User: The target is a sigma-70 family RNA polymerase sigma factor from Streptomyces.

Target sequence: MEKRAKHFKRLIEKRIASQHVEDVWQEALVRLLQRLQTGHVIDNLDAYMATVCSNTTTDMLRHLGRRAQSLTGEAVEAELDRTGFVVNFDHNPEFERIQKILRAELTAYQHKVYILKHHYGLDSRSIADLVGAAGPGAVRQALRAANRRLRVPAVFEQLSSTED

Starting minibinder: SREILKEALKDPEGRELYDEILEAAEEYFKISEEMQDLKENDPEAAKEKVPILYREASETSREMKELYERAIEVARRNQ

Predicted starting complex, target first:
Amino acid sequence: MEKRAKHFKRLIEKRIASQHVEDVWQEALVRLLQRLQTGHVIDNLDAYMATVCSNTTTDMLRHLGRRAQSLTGEAVEAELDRTGFVVNFDHNPEFERIQKILRAELTAYQHKVYILKHHYGLDSRSIADLVGAAGPGAVRQALRAANRRLRVPAVFEQLSSTED
Amino acid sequence: SREILKEALKDPEGRELYDEILEAAEEYFKISEEMQDLKENDPEAAKEKVPILYREASETSREMKELYERAIEVARRNQ
Repeated sequence: MEKRAKHFKRLIEKRIASQHVEDVWQEALVRLLQRLQTGHVIDNLDAYMATVCSNTTTDMLRHLGRRAQSLTGEAVEAELDRTGFVVNFDHNPEFERIQKILRAELTAYQHKVYILKHHYGLDSRSIADLVGAAGPGAVRQALRAANRRLRVPAVFEQLSSTED
Repeated sequence: SREILKEALKDPEGRELYDEILEAAEEYFKISEEMQDLKENDPEAAKEKVPILYREASETSREMKELYERAIEVARRNQ
């Protein structure tokens, strides 16, 4: 376990100051333990734990200085098993509205990469490892293509709705 | 939450439970790796071995749950 914990702590340390790494790791471990209480076996524990560590790091960063958006780690586990989409366990009508627009405008691959980047806050290297892309460059190309689609004025206006 | 775990780690019993959780987690990671390796590299062997490994993972998961519940108890006792 020491070698695995060190591996995941290195992933965390890339995104947050060293004094927070142990706290993020312990919270990620607690999230794993809570997931295991459901009784379901996790097929790819390395992939799941990498995602949980990333989500927990994002949550800690937002706690320390930013509270702009909510992320859930539970939705990522379901979607990384080749379903193609991330599902948020907490129903949010604004989030669902945005996901409908993204699914309509983006390929399934672009949508997955976009959500991992902008909703879950993963870097391109971590995304590439999770989705099996050739490298972080391929992920950045997918993000650029997604952004071009979403910058079309009609689409941008739909995404920018603030009445809710 | 991590606060509960931090409180448990202040107690020698809580520290021992944490170490046992980490040992069980390592076993679960090894089982998961073996299942993935079989599925990718030896699908015929996977048909026989993955169900056995799945049951072992389930037993390990149950042990981790029990250890975690004991760690929570230690934390609450110290608060």

All structures and binding effects here are computed predictions, not measurements.

The binder's L5 rests against target Q26 and V30. In which direction does L5->M push predicted binding?

Reply: Downward. Methionine makes no lasting contact, perhaps because its flexible chain settles less readily than leucine. The starting sequence remains the working design.

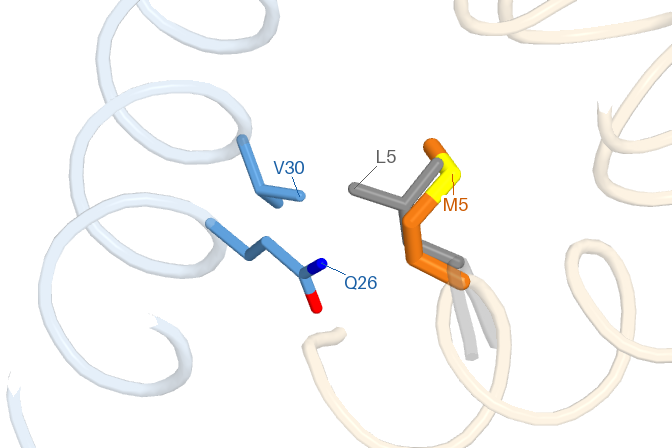
L5->M beside target Q26 and V30, with the old side chain gray, the new one orange and target residues blue. In every panel, a dashed line is a polar contact in that particular model; the discussion ignores those that don't recur across predictions.

User: Binder Q36 hydrogen-bonds to the backbone of target D43 and touches N44. Does Q36->R impair binding?

Reply: Yes, predicted binding is impaired. The variant has no reliable pose, so contacts cannot explain why. Q36 stays.

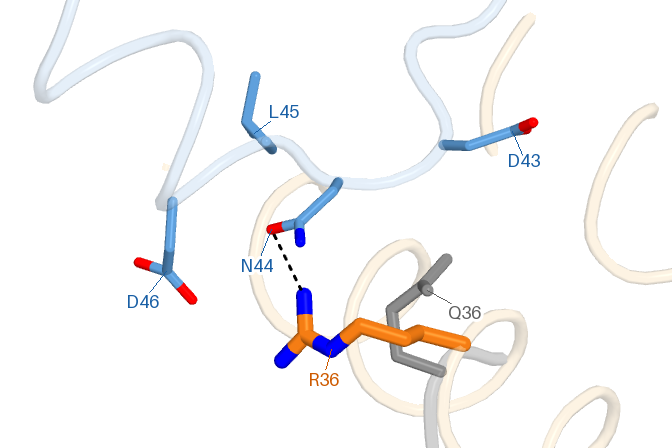
Q36->R near target D43, N44 and D46.

User: Binder R2 lies along target D23, Q26 and E27, and F29 against M1, R4, F8, L45, D46 and M49. Is R2->K with F29->L bad news?

Reply: Yes, very bad news for predicted binding. The binder's placement becomes uncertain, and neither mutation can be blamed individually. Both are dropped.

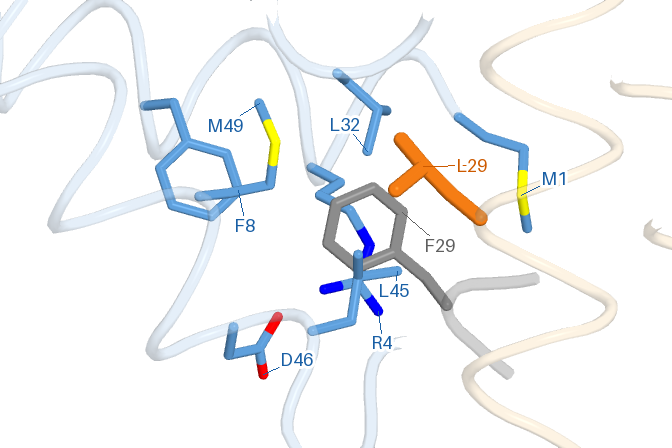
F29->L among target M1, R4, F8, L45 and M49.

User: Binder Y28 contacts target L36, V41 and L45 and hydrogen-bonds to the I42 backbone, while E69 grazes Q37. Where does Y28->G with E69->M push binding?

Reply: Downward in the prediction, so neither is kept. G28 only brushes L45, and M69 still grazes Q37. Losing the ring is the likelier cause, though it is not isolated.

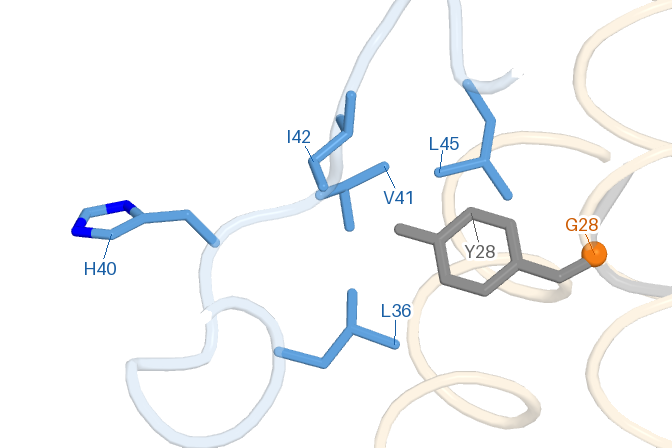
Y28->G beside target L36, V41, I42 and L45.

User: Binder S1 just reaches target E27 and V30. Does S1->N impair binding?

Reply: Yes, the predicted loss is large, and S1 stays. No dependable pose emerges, which serine's faint contacts do not explain.

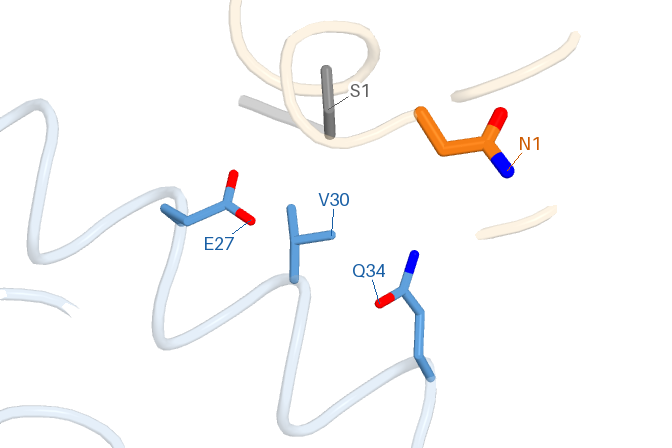
S1->N, overlaid on the earlier pose, near target E27 and V30.

User: Binder A25 touches only target M1. Is A25->F bad news?

Reply: No, it's very good news for predicted binding. The ring nestles among target R4, A5, F8, W25, L32 and M49, probably filling a largely hydrophobic pocket beyond alanine's reach. Binder E26 gains a hydrogen bond to the R4 backbone and Y18 one to target E22, although a few neighboring contacts lapse. A25->F joins the working design.

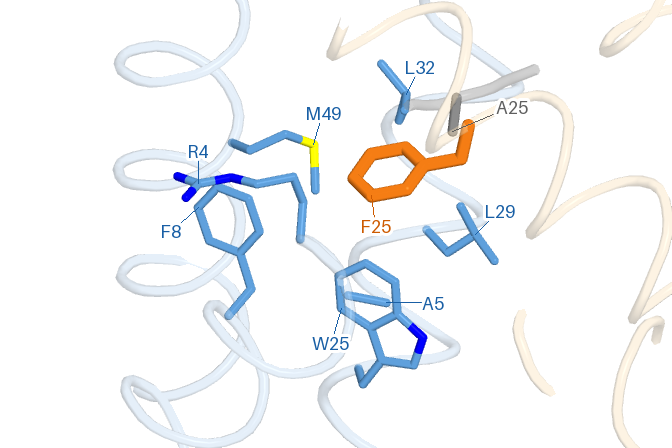
A25->F among target F8, W25, L32 and M49.

User: Binder L5 now leans on target V30. Which way does L5->S move binding?

Reply: Downward, as modelled. Serine hardly reaches V30 and is probably too small and polar to cover it. L5 stays.

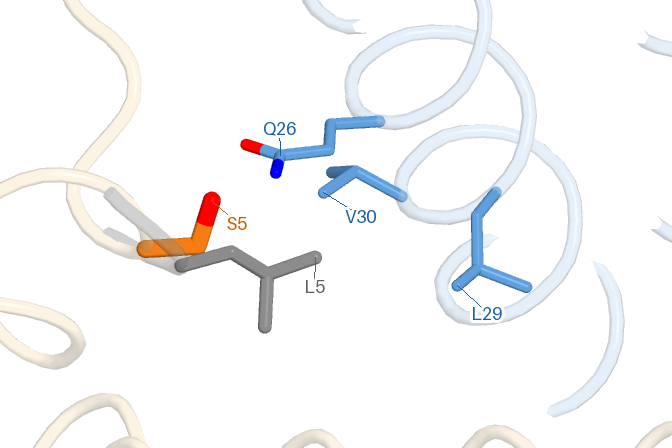
L5->S near target Q26, L29 and V30.

User: Binder R2 still lines target D23, Q26 and E27, and F25 occupies the pocket. Does R2->K with F25->A impair binding?

Reply: Yes, severely in the prediction, and both are discarded. K2 merely skims E27, while A25 reaches only M1. Emptying the pocket presumably undoes the earlier gain, but lysine may contribute.

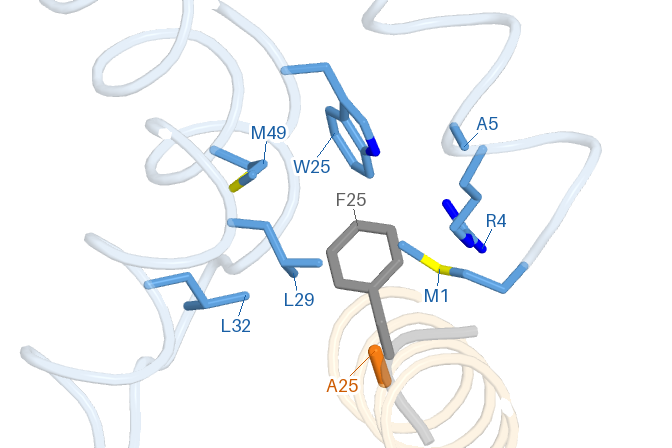
F25->A near target M1, W25, L32 and M49.

User: Binder F25 sits against target F8, W25 and their neighbors. Is F25->Y bad news?

Reply: Yes, predicted binding falls sharply, so F25 remains. The pose is unreliable, but the added hydroxyl may be hard to accommodate among hydrophobic side chains.

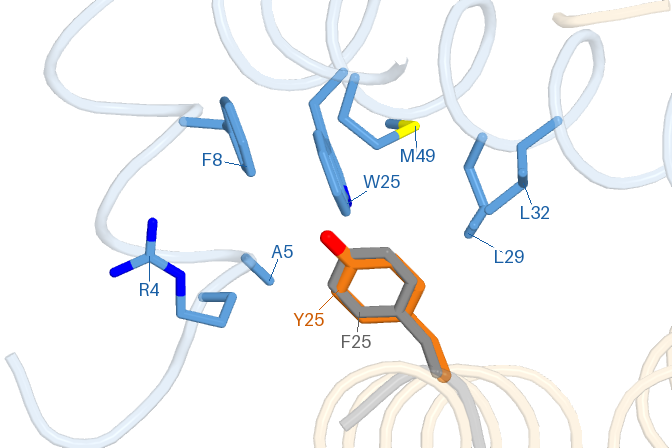
F25->Y among target F8, W25, L32 and M49.

User: Binder Q36 retains its hydrogen bond to the target's D43 backbone. Where does Q36->D push binding?

Reply: Nowhere; predicted binding stays about level. Aspartate has no persistent contact, suggesting that this bond is dispensable and that arginine's problem lay elsewhere. The working design keeps Q36.

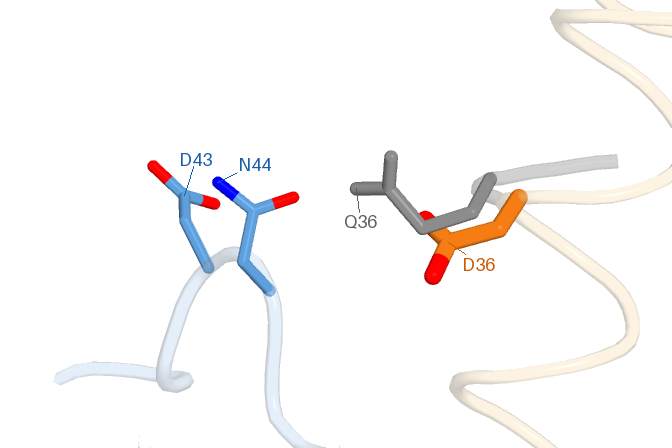
Q36->D beside target D43 and N44.

User: Binder S1 grazes target E27 and V30, and L5 meets V30. Does S1->N with L5->F impair binding?

Reply: No, predicted binding is essentially intact. N1 makes no regular contact, while F5 spreads across target Q26, L29, V30 and L33. The ring might offset a cost from asparagine, or the F25 design may simply tolerate it. Neither is adopted.

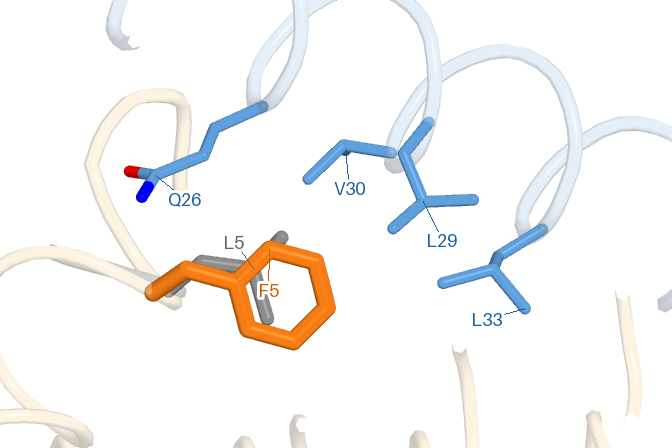
L5->F, with the old binder overlaid on the new pose, near target Q26, L29, V30 and L33.

User: Binder I21 rests on target L33. Is I21->D bad news?

Reply: Yes, very bad news in the model. Aspartate scarcely meets L33, and binder L5 loses target V30 while picking up Q26. Placing a charge against a hydrophobic surface is probably costly. I21 stays.

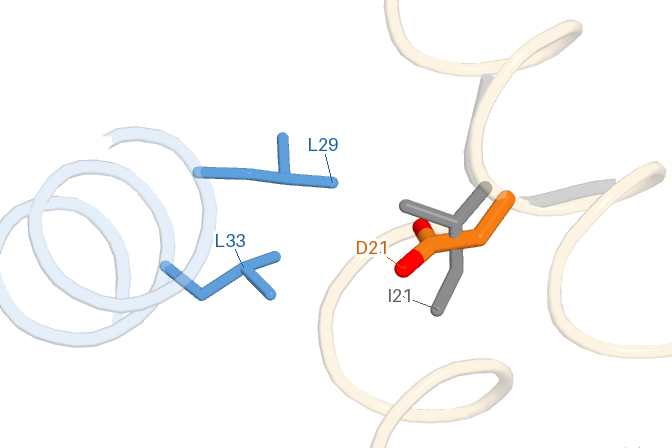
I21->D beside target L29 and L33.

User: Binder E3 has no consistent target contact. In which direction does E3->N push binding?

Reply: Upward, by prediction. Asparagine lies against target Q26 and hydrogen-bonds to its backbone and to E27. A neutral amide can donate bonds where glutamate was probably repelled by E27. Binder L5 also gains target L29, and F25 gains L45. E3->N enters the working design.

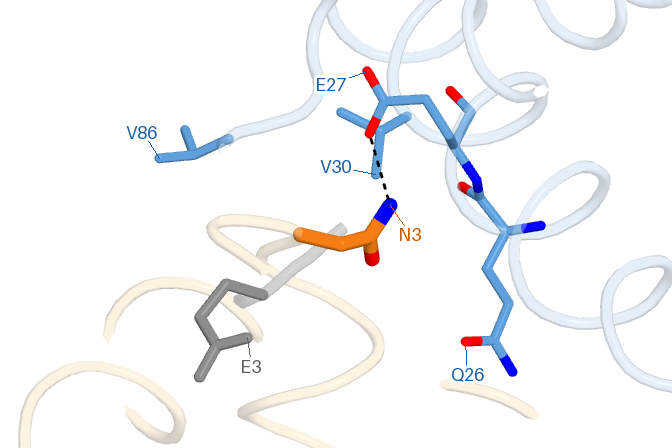
E3->N beside target Q26, E27 and V30.

User: Binder F25 now touches target R4, A5, F8, W25, L32, L45 and M49. Does F25->W impair binding?

Reply: Yes, predicted binding weakens. Tryptophan keeps the other contacts but loses R4, L32 and L45, suggesting it is too bulky to seat as well. F25 is retained.

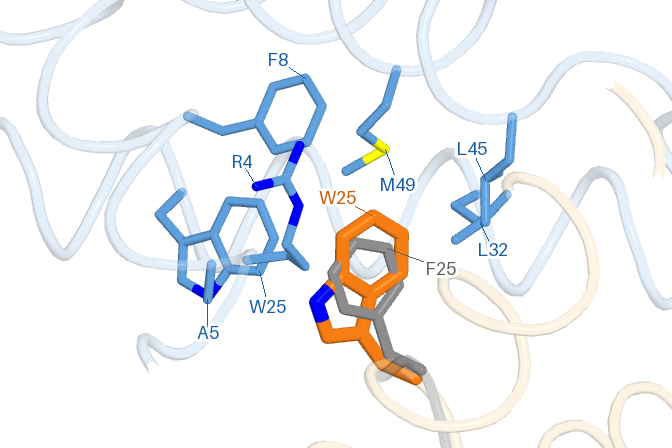
F25->W among target F8, W25, L32 and L45.

User: Binder F29 contacts target R4, F8, L45 and D46, and K65 contacts Q37. Is F29->L with K65->V bad news?

Reply: No, it's good news for predicted binding, and both join the working design. L29 keeps the same partners, while V65 adds target L36, plausibly extending the hydrophobic contact. Neither earns sole credit. F29->L fared badly earlier, but that was alongside R2->K and before F25 filled the pocket.

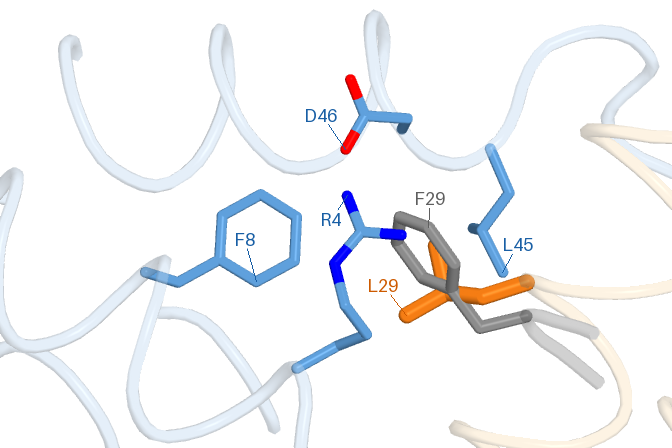
F29->L beside target R4, F8, L45 and D46.

User: Binder Y28 covers target L36 and L45 and bonds to the I42 backbone, while V65 meets L36 and Q37. Where does Y28->S with V65->L push binding?

Reply: Downward in the model, so both are set aside. L65 additionally reaches target L33, but S28 only brushes L45, and binder I21 loses L33. As with glycine, removing the tyrosine is the likely but unproven cause.

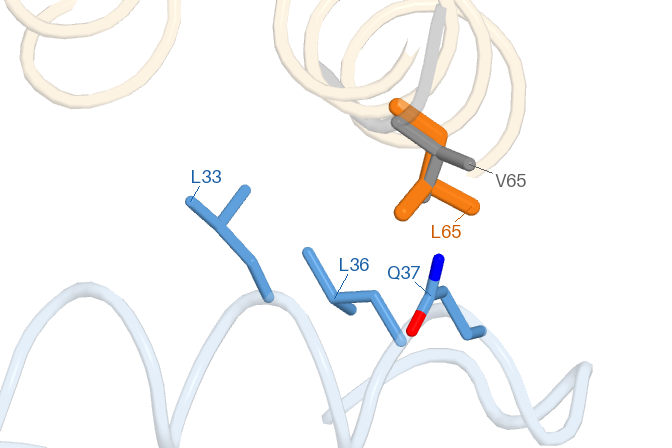
V65->L near target L33, L36 and Q37.

User: Binder Y54 lies against target V41. Does Y54->L impair binding?

Reply: No, predicted binding is much the same. Leucine makes only glancing contact with V41, while binder Y28 settles against target I42. The ring at 54 seems inessential, but without a gain, Y54 stays.

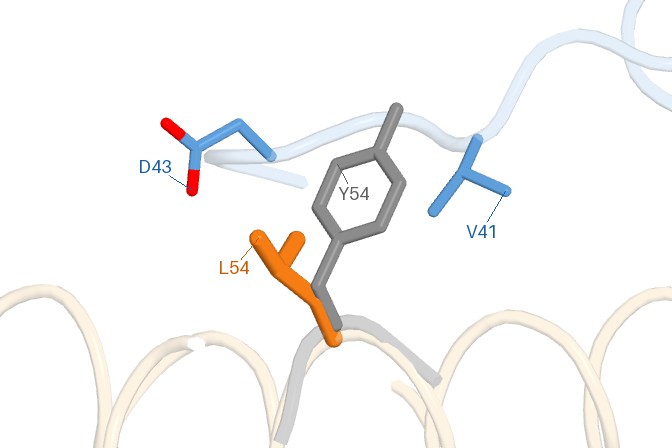
Y54->L near target V41 and D43.

User: Which design is best overall?

Reply: The one carrying E3->N, A25->F, F29->L and K65->V. It has a confidently modelled interface and is predicted to bind far better than the start.

Final sequence: SRNILKEALKDPEGRELYDEILEAFEEYLKISEEMQDLKENDPEAAKEKVPILYREASETSREMVELYERAIEVARRNQ

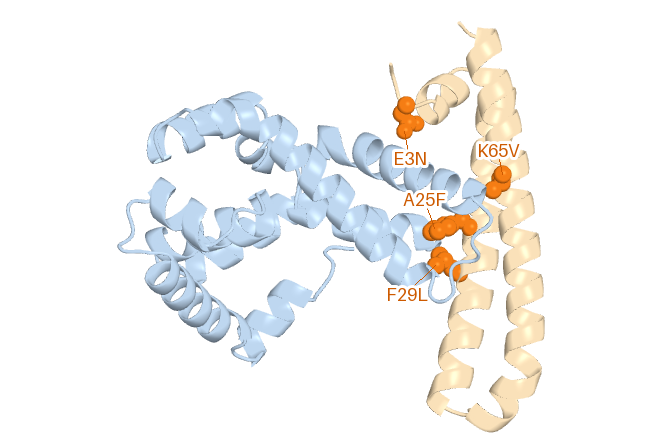
The final complex, with the target pale blue, the binder pale orange and side chains that differ from the start as orange spheres.

User: What does this target want from a binder?

Reply: Above all, the predictions favor phenylalanine at binder position 25, in the pocket formed by target F8, W25, L32, L45 and M49. Alanine appears too small, tyrosine too polar and tryptophan too large.

Around it, they favor hydrophobic coverage: leucine at 5 against target L29 and V30, isoleucine at 21 against L33, and probably tyrosine at 28, which combines contact on L36 and L45 with a bond to the I42 backbone. Leucine at 29 and valine at 65 are supported as a pair.

At the polar edge, they favor neutral asparagine at 3, next to target Q26 and E27. Binder K6, E33 and K39 form modelled salt bridges with target D23, R4 and D43 respectively, though their importance is untested. Position 54 tolerates leucine, and 36 tolerates aspartate.

The predictions argue against aspartate at 21, serine or methionine at 5, and arginine at 36. Small residues at 28 and lysine at 2 are suspect, though seen only in paired mutations, and asparagine at 1 is risky.